# Nanobody substitutions at the surface of ribosomal protein bL17

Target, large ribosomal subunit protein bL17 from Lawsonia intracellularis: MRHKNSGKKLNRTPSHRKALFRNMANELIKHGKICTTETKAKELRRIVEPLITLALRNDLHSRRLAFQSMGDHQLVKHLFNNVAPAFVNVPGGYTRITRLALRRKGDCAPMAMIEFTCQKIDEKSI

Starting binder, a nanobody (VHH): QVQLQESGGGLVQAGGSLRLSCAVSGSDLDYVLVGWYRQAPGKQREFVASINAGGNTYYRDSVKGRFTISRDNAKNTVYLQMNSLKPEDTAVYYCNARMTPRGNPYALHAYWGQGTQVTVSS

Predicted complex (target, then binder):
């Protein structure tokens, strides 16, 4: 009888979905952009932008909440020290989703790139 | 209803000092980042300085070393100490607060003050 390896399309348990999006958020924070399906990119934005807000606050409670979500001390440090400062003078919209012409083989899912809109504190402020 | 009360603007001679205040009131919100922007006549509004809830400070390069942003959490007030003022610093200074509801760090809101005039004469 099949068990935990049954069906690659059975990635819908709350625990598996949470781990998938945690890993994707960590990859985005680490690399500044990733490619995925458009549906996943939209959901990933809802997870990552609050992490940027926490890092902009940069108090002890915010660091604890970020670690609970990310599970990786060095990536939390990277988020707080290197990623979030680029958004200090940006009123909102920390990520951008761009549709790609490329489609995933198999199911032809629409692909997109999600990326941070800023990379450093920019002296050209609004 | 959130209110930002700015004060401390005025006329000062070059080389002088002013201290701007931004008092934030009337809310069940946690601030994320509070700061100052300025706009001179005929120019775009520009970032000056900000301070976050964790106490980190950020400055426009042209004001580093001359301006100091700080806060008083008991009074829920953010200050901008402006020293060695130059005529180029003449502008309307606006307070901006980016805040979230208490217990919900995901719902970021931004609020602006009405502005306070700073005029630096030669």
């Amino acid at each position: 009888m099949r068990h935990k390896n049954s069906g690659k399309k059975l990635n819908r348990t709350p625990s598996h979905r949470k781990a998938l999006f945690r890993n994707m958020a960590n990859e985005l924070i680490k690399h500044g952009k990733i490619c995925t399906t458009e549906t996943k990119a939209k959901e990933l934005r809802r997870i990552v932008e609050p992490l940027i807000t926490l890092a902009l606050r940069n108090d002890l409670h915010s660091r604890r909440l970020a670690f609970q979500s990310m599970g990786d001390h060095q990536l939390v440090k990277h988020l707080f020290n290197n990623v979030a400062p680029a958004f200090v003078n940006v009123p909102g919209g920390y990520t951008r989703i761009t549709r790609l012409a490329l489609r995933r083989k198999g199911d032809c899912a629409p692909m997109a790139m999600i990326e941070f809109t800023c990379q450093k504190i920019d002296e050209k402020s609004i | 209803q959130v209110q930002l009360q700015e004060s401390g603007g005025g006329l000062v001679q070059a080389g002088g000092s002013l201290r701007l205040s931004c008092a934030v009131s009337g809310s069940d919100l946690d601030y994320v980042l509070v700061g100052w922007y300025r706009q001179a006549p005929g120019k775009q509004r520009e970032f000056v300085a900000s301070i976050n809830a964790g106490g980190n400070t950020y400055y426009r390069d042209s004001v580093k070393g001359r301006f100091t942003i700080s806060r008083d959490n008991a009074k829920n007030t953010v200050y901008l100490q402006m020293n060695s003022l130059k005529p180029e610093d003449t502008a309307v200074y606006y307070c901006n607060a980016r805040m979230t509801p208490r217990g919900n760090p995901y719902a970021l809101h931004a609020y602006w003050g009405q502005g306070t005039q700073v005029t630096v004469s030669s």

The site comprised helical target residues, including P50, T53, L56, R57, F87 and V88, and loop residues such as N58, N89 and V90. The nanobody met it with all three CDRs and part of its framework. Numbering is sequential along each chain and follows no antibody scheme.

All structures and binding effects described here were computed, and none was measured. Each candidate was built from and compared with the baseline, the best design up to that point. Substitutions always refer to the binder.

## CDR1 and CDR3 along the target helix

The Y31->P and T100->S changes together seemed to help predicted binding. In CDR1, Y31 had grazed target R57, whereas proline made no steady contact. In CDR3, serine kept threonine's light touch on target T53 and R57. These contacts did not explain the gain, and both substitutions entered the baseline.

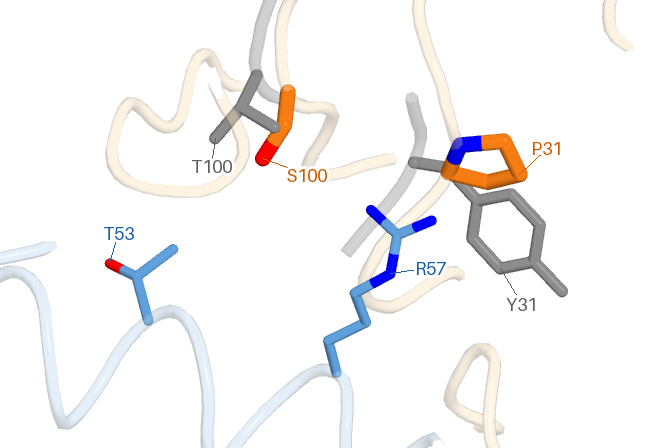
Y31->P and T100->S near target T53 and R57, with old side chains in gray, new ones in orange and target residues in blue. Here and below, any dashes link polar atoms that lie close in one sampled model; only those that persist from model to model count as bonds in the text.

For D30->I with Y106->L, the predicted consequence was much weaker binding. Binder D30 had only brushed target R57, but Y106 in CDR3 had packed against target P50 and L54. The candidate could not be docked reliably, and neither substitution could be blamed separately.

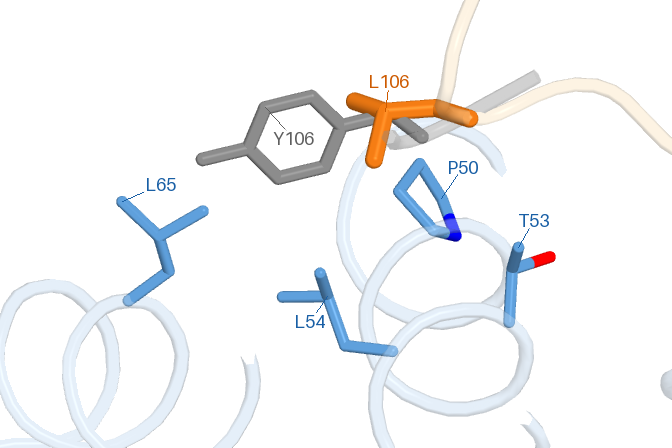
Y106->L beside target P50, T53, L54 and L65.

As far as modelled binding went, N56->D with Y106->L was strongly detrimental. Binder N56 in CDR2 had hydrogen-bonded to target N58, and no dependable pose remained. The recurrence of Y106->L suggested, without proving, that leucine could not replace the broad aromatic ring.

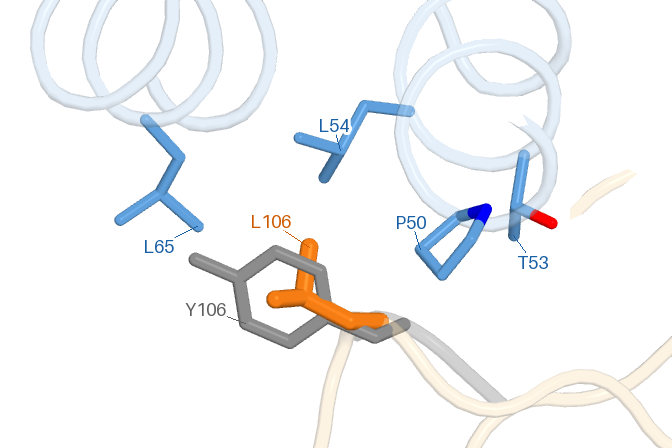
Y106->L with target P50, T53, L54 and L65.

## CDR2 and the edges of the site

The N52->L variant was predicted to bind much worse. Asparagine in CDR2 had hydrogen-bonded to the backbone of target L56 and packed on target R57. Leucine, similar in size but nonpolar, merely rested against target L56. The lost hydrogen bond probably mattered more than added hydrophobic surface.

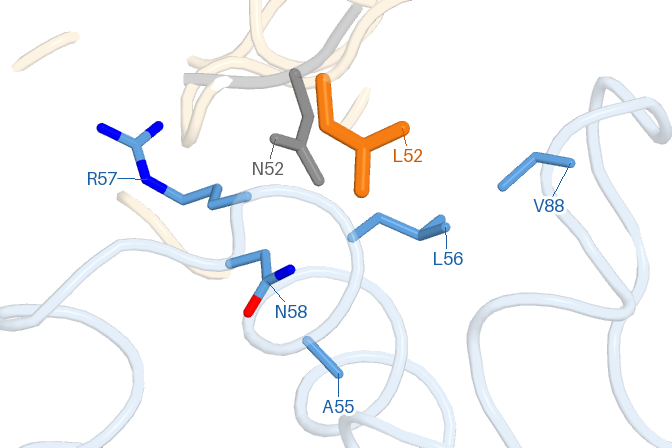
N52->L near target L56, R57 and N58.

The A110->N change seemed to do essentially nothing for predicted binding. Alanine in CDR3 had made no steady contact, while asparagine packed on target P91, and binder Y37 gained a hydrogen bond to the backbone of target V88. The extra contacts brought no evident benefit, and the baseline was kept.

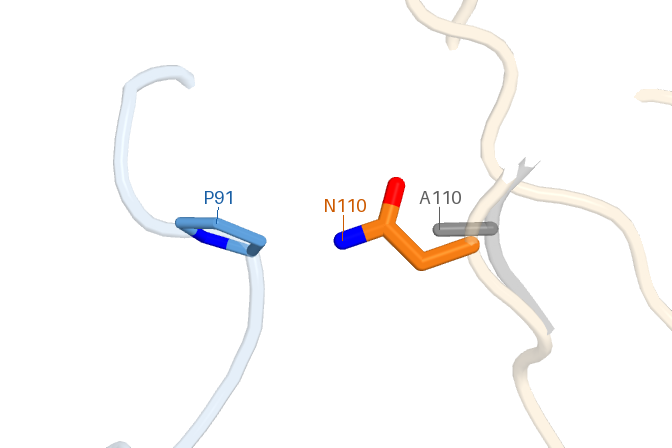
A110->N beside target P91.

With L33->Y and P105->F, computed binding worsened sharply. Binder L33 in CDR1 had packed on target V88, and P105 in CDR3 on target L54 and L65. No convincing complex emerged, perhaps because one or both aromatic rings overfilled spaces suited to smaller side chains.

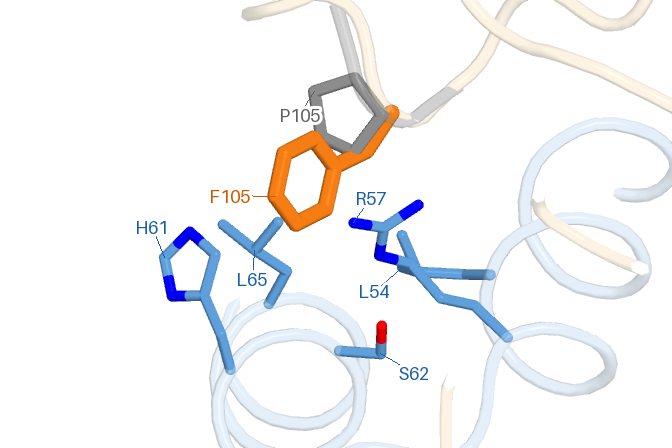
P105->F near target L54, R57 and L65.

In the model, D30->N with N56->M was detrimental to binding. Position 30 still skimmed target R57, but methionine replaced the hydrogen bond to target N58 with a faint contact. Binder P105 also lost its packing on target L54. Either loss could have contributed.

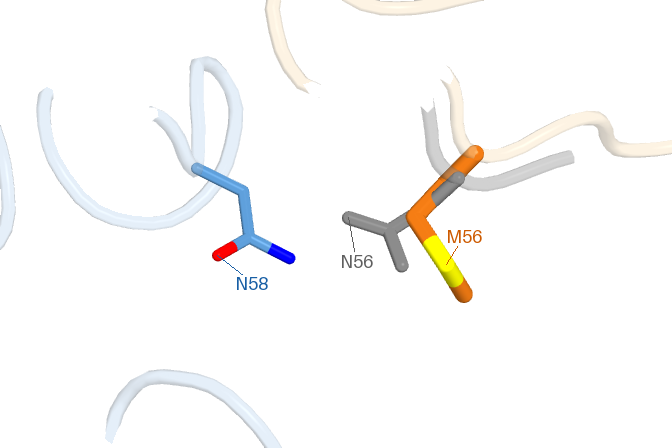
N56->M beside target N58.

The A110->E variant was predicted to bind better and became the baseline. Glutamate reached just to target P91, where alanine had had no steady partner. So slight a contact did not explain the improvement. Negative charge may have suited this generally basic target, although no salt bridge appeared.

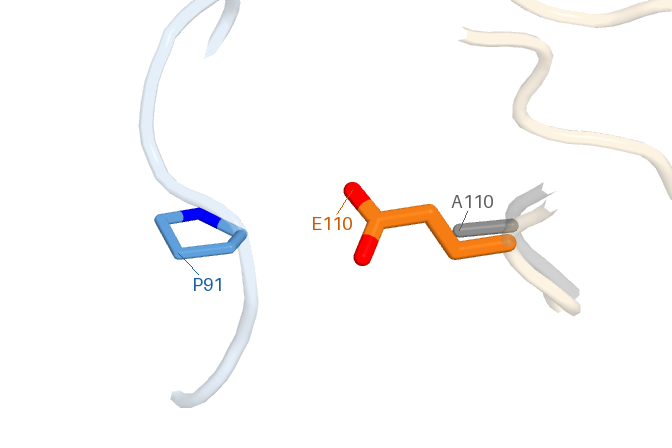
A110->E beside target P91.

## Contacts around target V88 and P50

The R98->S and Y106->R changes seemed to hurt predicted binding severely. Binder R98 in CDR3 had hydrogen-bonded to the backbone of target F87, V88 and V90. Serine was probably too short to do so, while arginine at 106 put a charge where tyrosine had met nonpolar surface. The model found no trustworthy pose.

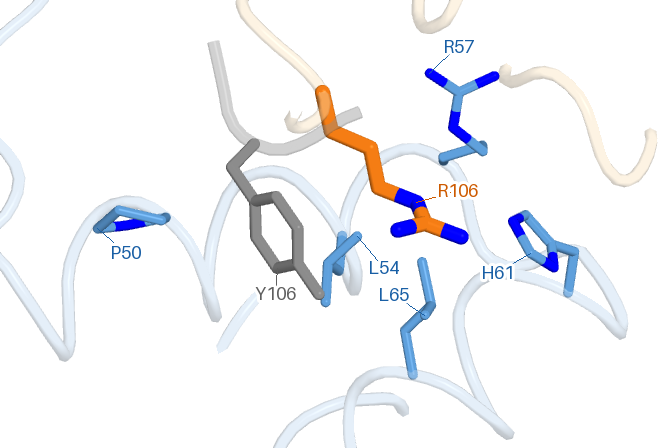
Y106->R, laid onto the earlier design's pose, near target P50, L54 and L65.

For L33->Q with E110->R, modelled binding fell steeply. Leucine had packed on target L56 and V88; glutamine kept only V88, adding a hydrogen bond to its backbone. Arginine packed on target P91, and binder A53 gained packing on target R57. Lost nonpolar contact, the charge reversal or both may have outweighed these additions.

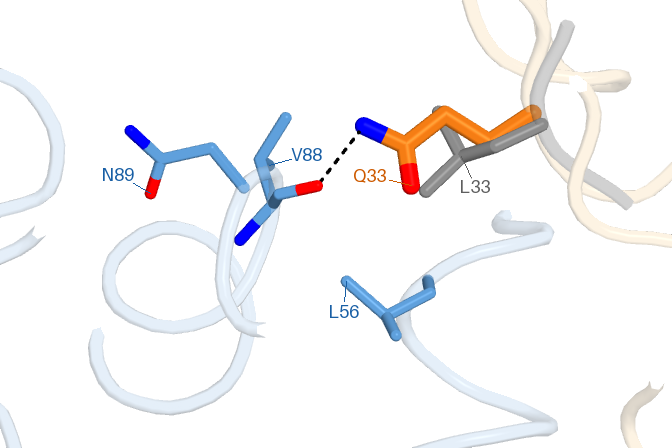
L33->Q near target L56, V88 and N89.

For expected binding, Y58->H with R98->E was highly detrimental, and the candidate had no reliable placement. Binder Y58 in CDR2 had packed on target V88, and histidine offered a smaller, more polar ring. Glutamate could not donate arginine's hydrogen bonds to backbone carbonyls, a plausible cause that this pairing did not isolate.

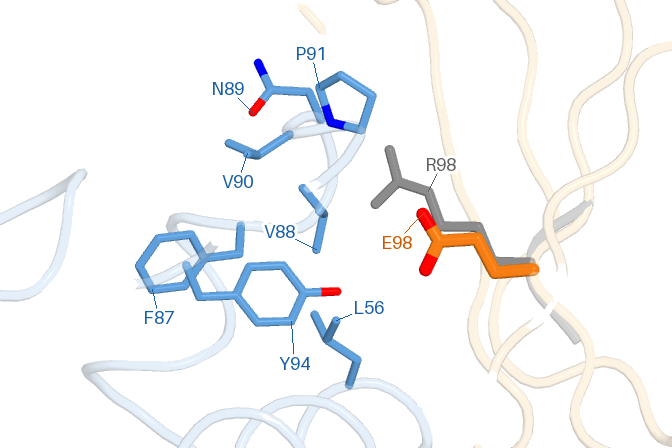
R98->E, laid onto the earlier design's pose, near target F87, V88 and V90.

The variant carrying L33->Y and Y106->V was predicted to bind far worse. It enlarged the residue facing target L56 and V88 and shrank the one facing target P50 and L54. No credible pose resulted, consistent with a poor fit at either patch.

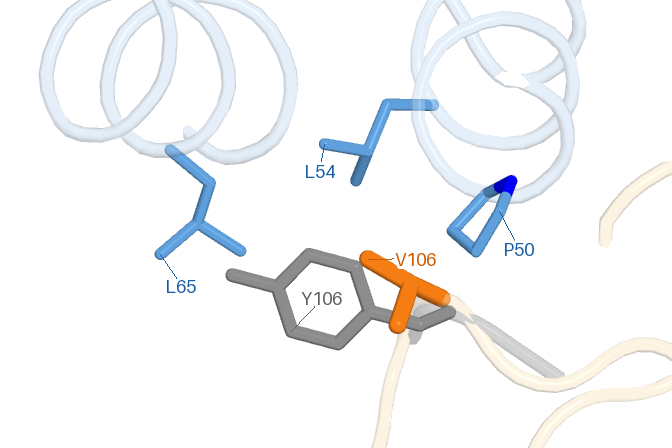
Y106->V beside target P50, L54 and L65.

## CDR2 and CDR3 around target T53 and R57

The S100->T reversion seemed to hurt predicted binding. Serine had lightly touched target T53, and threonine also grazed target R57. Binder F47 and A53 gained packing on target V88 and R57, respectively. The contacts left the decline unexplained, but it suggested that serine had contributed to the first candidate's gain.

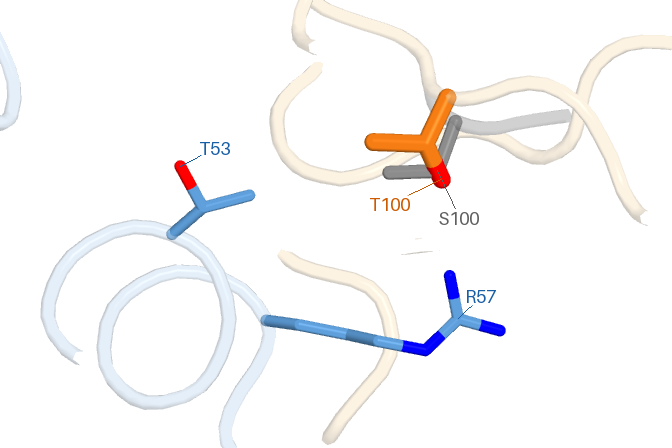
S100->T near target T53 and R57.

With N52->K and A107->I, computed binding deteriorated greatly, leaving no well-defined complex. Binder A107 had only grazed target T53, so isoleucine may have added unwelcome bulk. Lysine replaced the amide bonded to the backbone of target L56 and may also have been repelled by target R57.

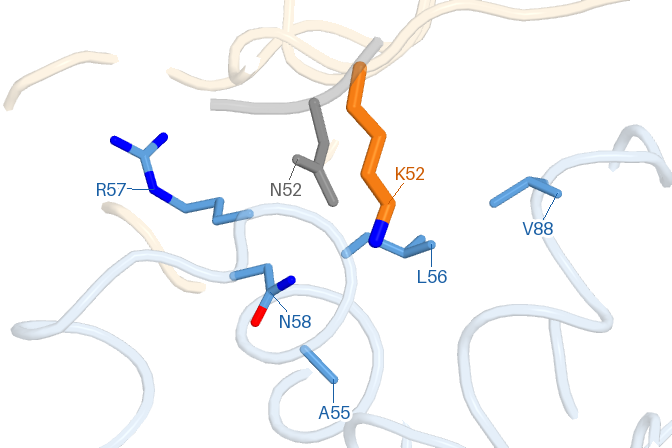
N52->K near target L56, R57 and N58.

In terms of modelled binding, Y106->P was strongly detrimental. Proline kept the packing on target P50 but lost target L54, although binder V32 and A53 gained packing on target T53 and R57, respectively. Tested alone, it supported the inference that this position needed tyrosine's broad ring, though proline may also have distorted the loop.

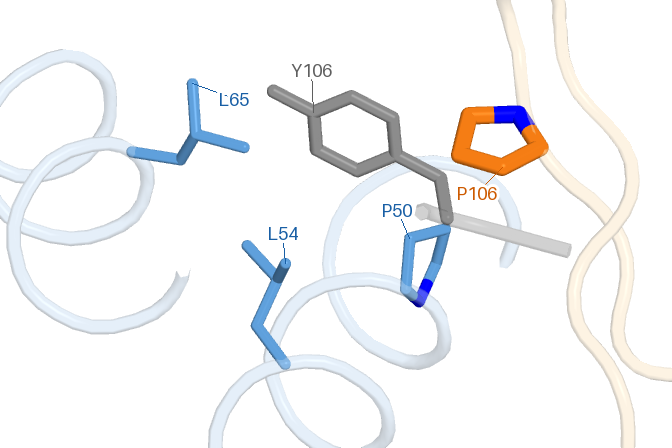
Y106->P beside target P50, L54 and L65.

The N52->D variant was predicted to bind much worse and yielded no dependable pose. Aspartate has nearly asparagine's shape but lacks its hydrogen-bond donor. Together with the leucine and lysine candidates, this suggested that the backbone of target L56 needed the neutral amide, despite the positive target R57 nearby.

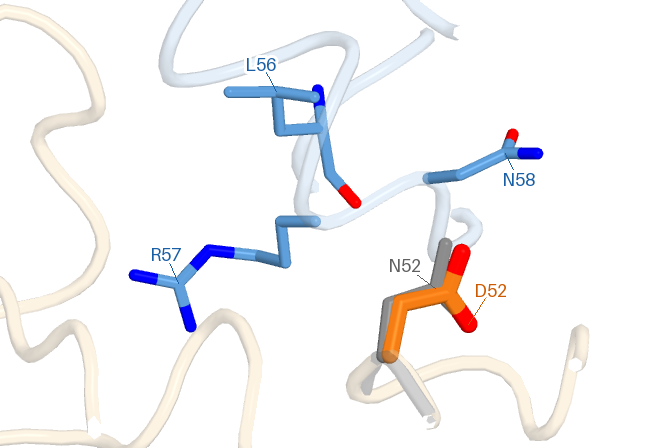
N52->D, laid onto the earlier design's pose, near target L56, R57 and N58.

The S100->P change seemed to hurt predicted binding badly. Serine's light contact with target T53 disappeared, while binder A53 gained packing on target R57. Proline restricts the backbone and threonine is branched close to it, so both may have disturbed a CDR3 shape that serine allowed.

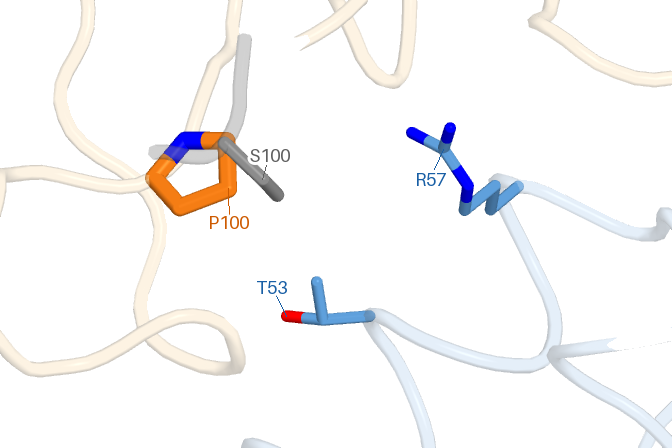
S100->P near target T53 and R57.

## CDR3 and the target loop at P91

With L108->E and E110->N, predicted binding improved. Leucine had simply packed on target T53, whereas glutamate packed against and hydrogen-bonded to both target T53 and Y94, whose hydroxyls suit a carboxylate. Asparagine brushed target G92 as well as P91. Binder Y37 gained a hydrogen bond to the backbone of target N89 and packing on P91, and binder V32 packed on target T53. The glutamate bonds offered a plausible explanation, but the substitutions were not separated, and both were kept.

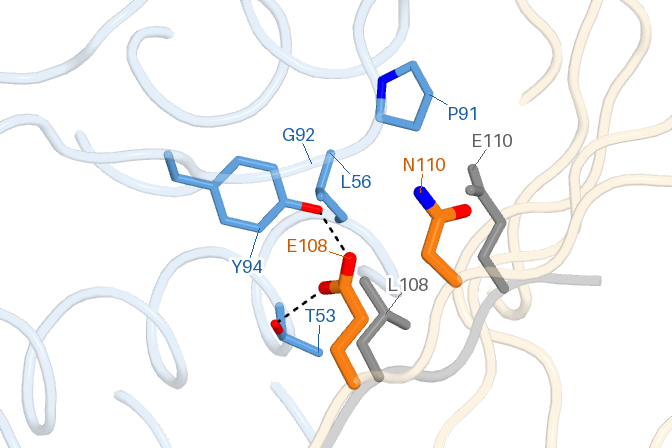
L108->E and E110->N near target T53, P91, G92 and Y94.

## The resulting interface

This candidate was the best overall, differing from the start by Y31->P, T100->S, L108->E and A110->N. Its predicted binding was far better than the starting design's, although the modelled interface was only moderately confident.

Final binder: QVQLQESGGGLVQAGGSLRLSCAVSGSDLDPVLVGWYRQAPGKQREFVASINAGGNTYYRDSVKGRFTISRDNAKNTVYLQMNSLKPEDTAVYYCNARMSPRGNPYAEHNYWGQGTQVTVSS

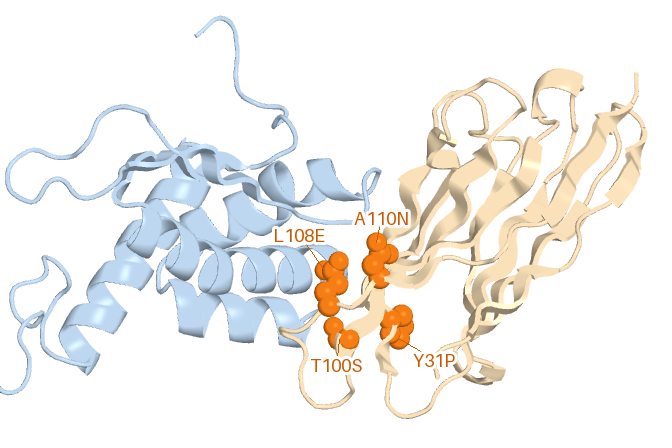
The whole final complex, with the target in pale blue, the binder in pale orange and side chains that differ from the start as orange spheres.

The predictions favored polar side chains matched to the target's exposed backbone: binder N52 at target L56 and, on evidence from paired substitutions, binder R98 at target F87 and V88. The amide of binder N56 likewise appeared to suit target N58. Nonpolar patches seemed to want close fits, with binder Y106 and P105 over the surface formed by target P50, L54 and L65, and binder L33 and Y58 against target V88.

The models also favored a small serine at binder position 100, which finally hydrogen-bonded to target R57, and glutamate at 108, between target T53 and Y94, alongside asparagine at 110. They argued against replacing the amide at 52, the ring at 106 or the serine at 100 and, less conclusively, against removing arginine at 98, adding bulk at 33 or 105, or placing positive charge at 110.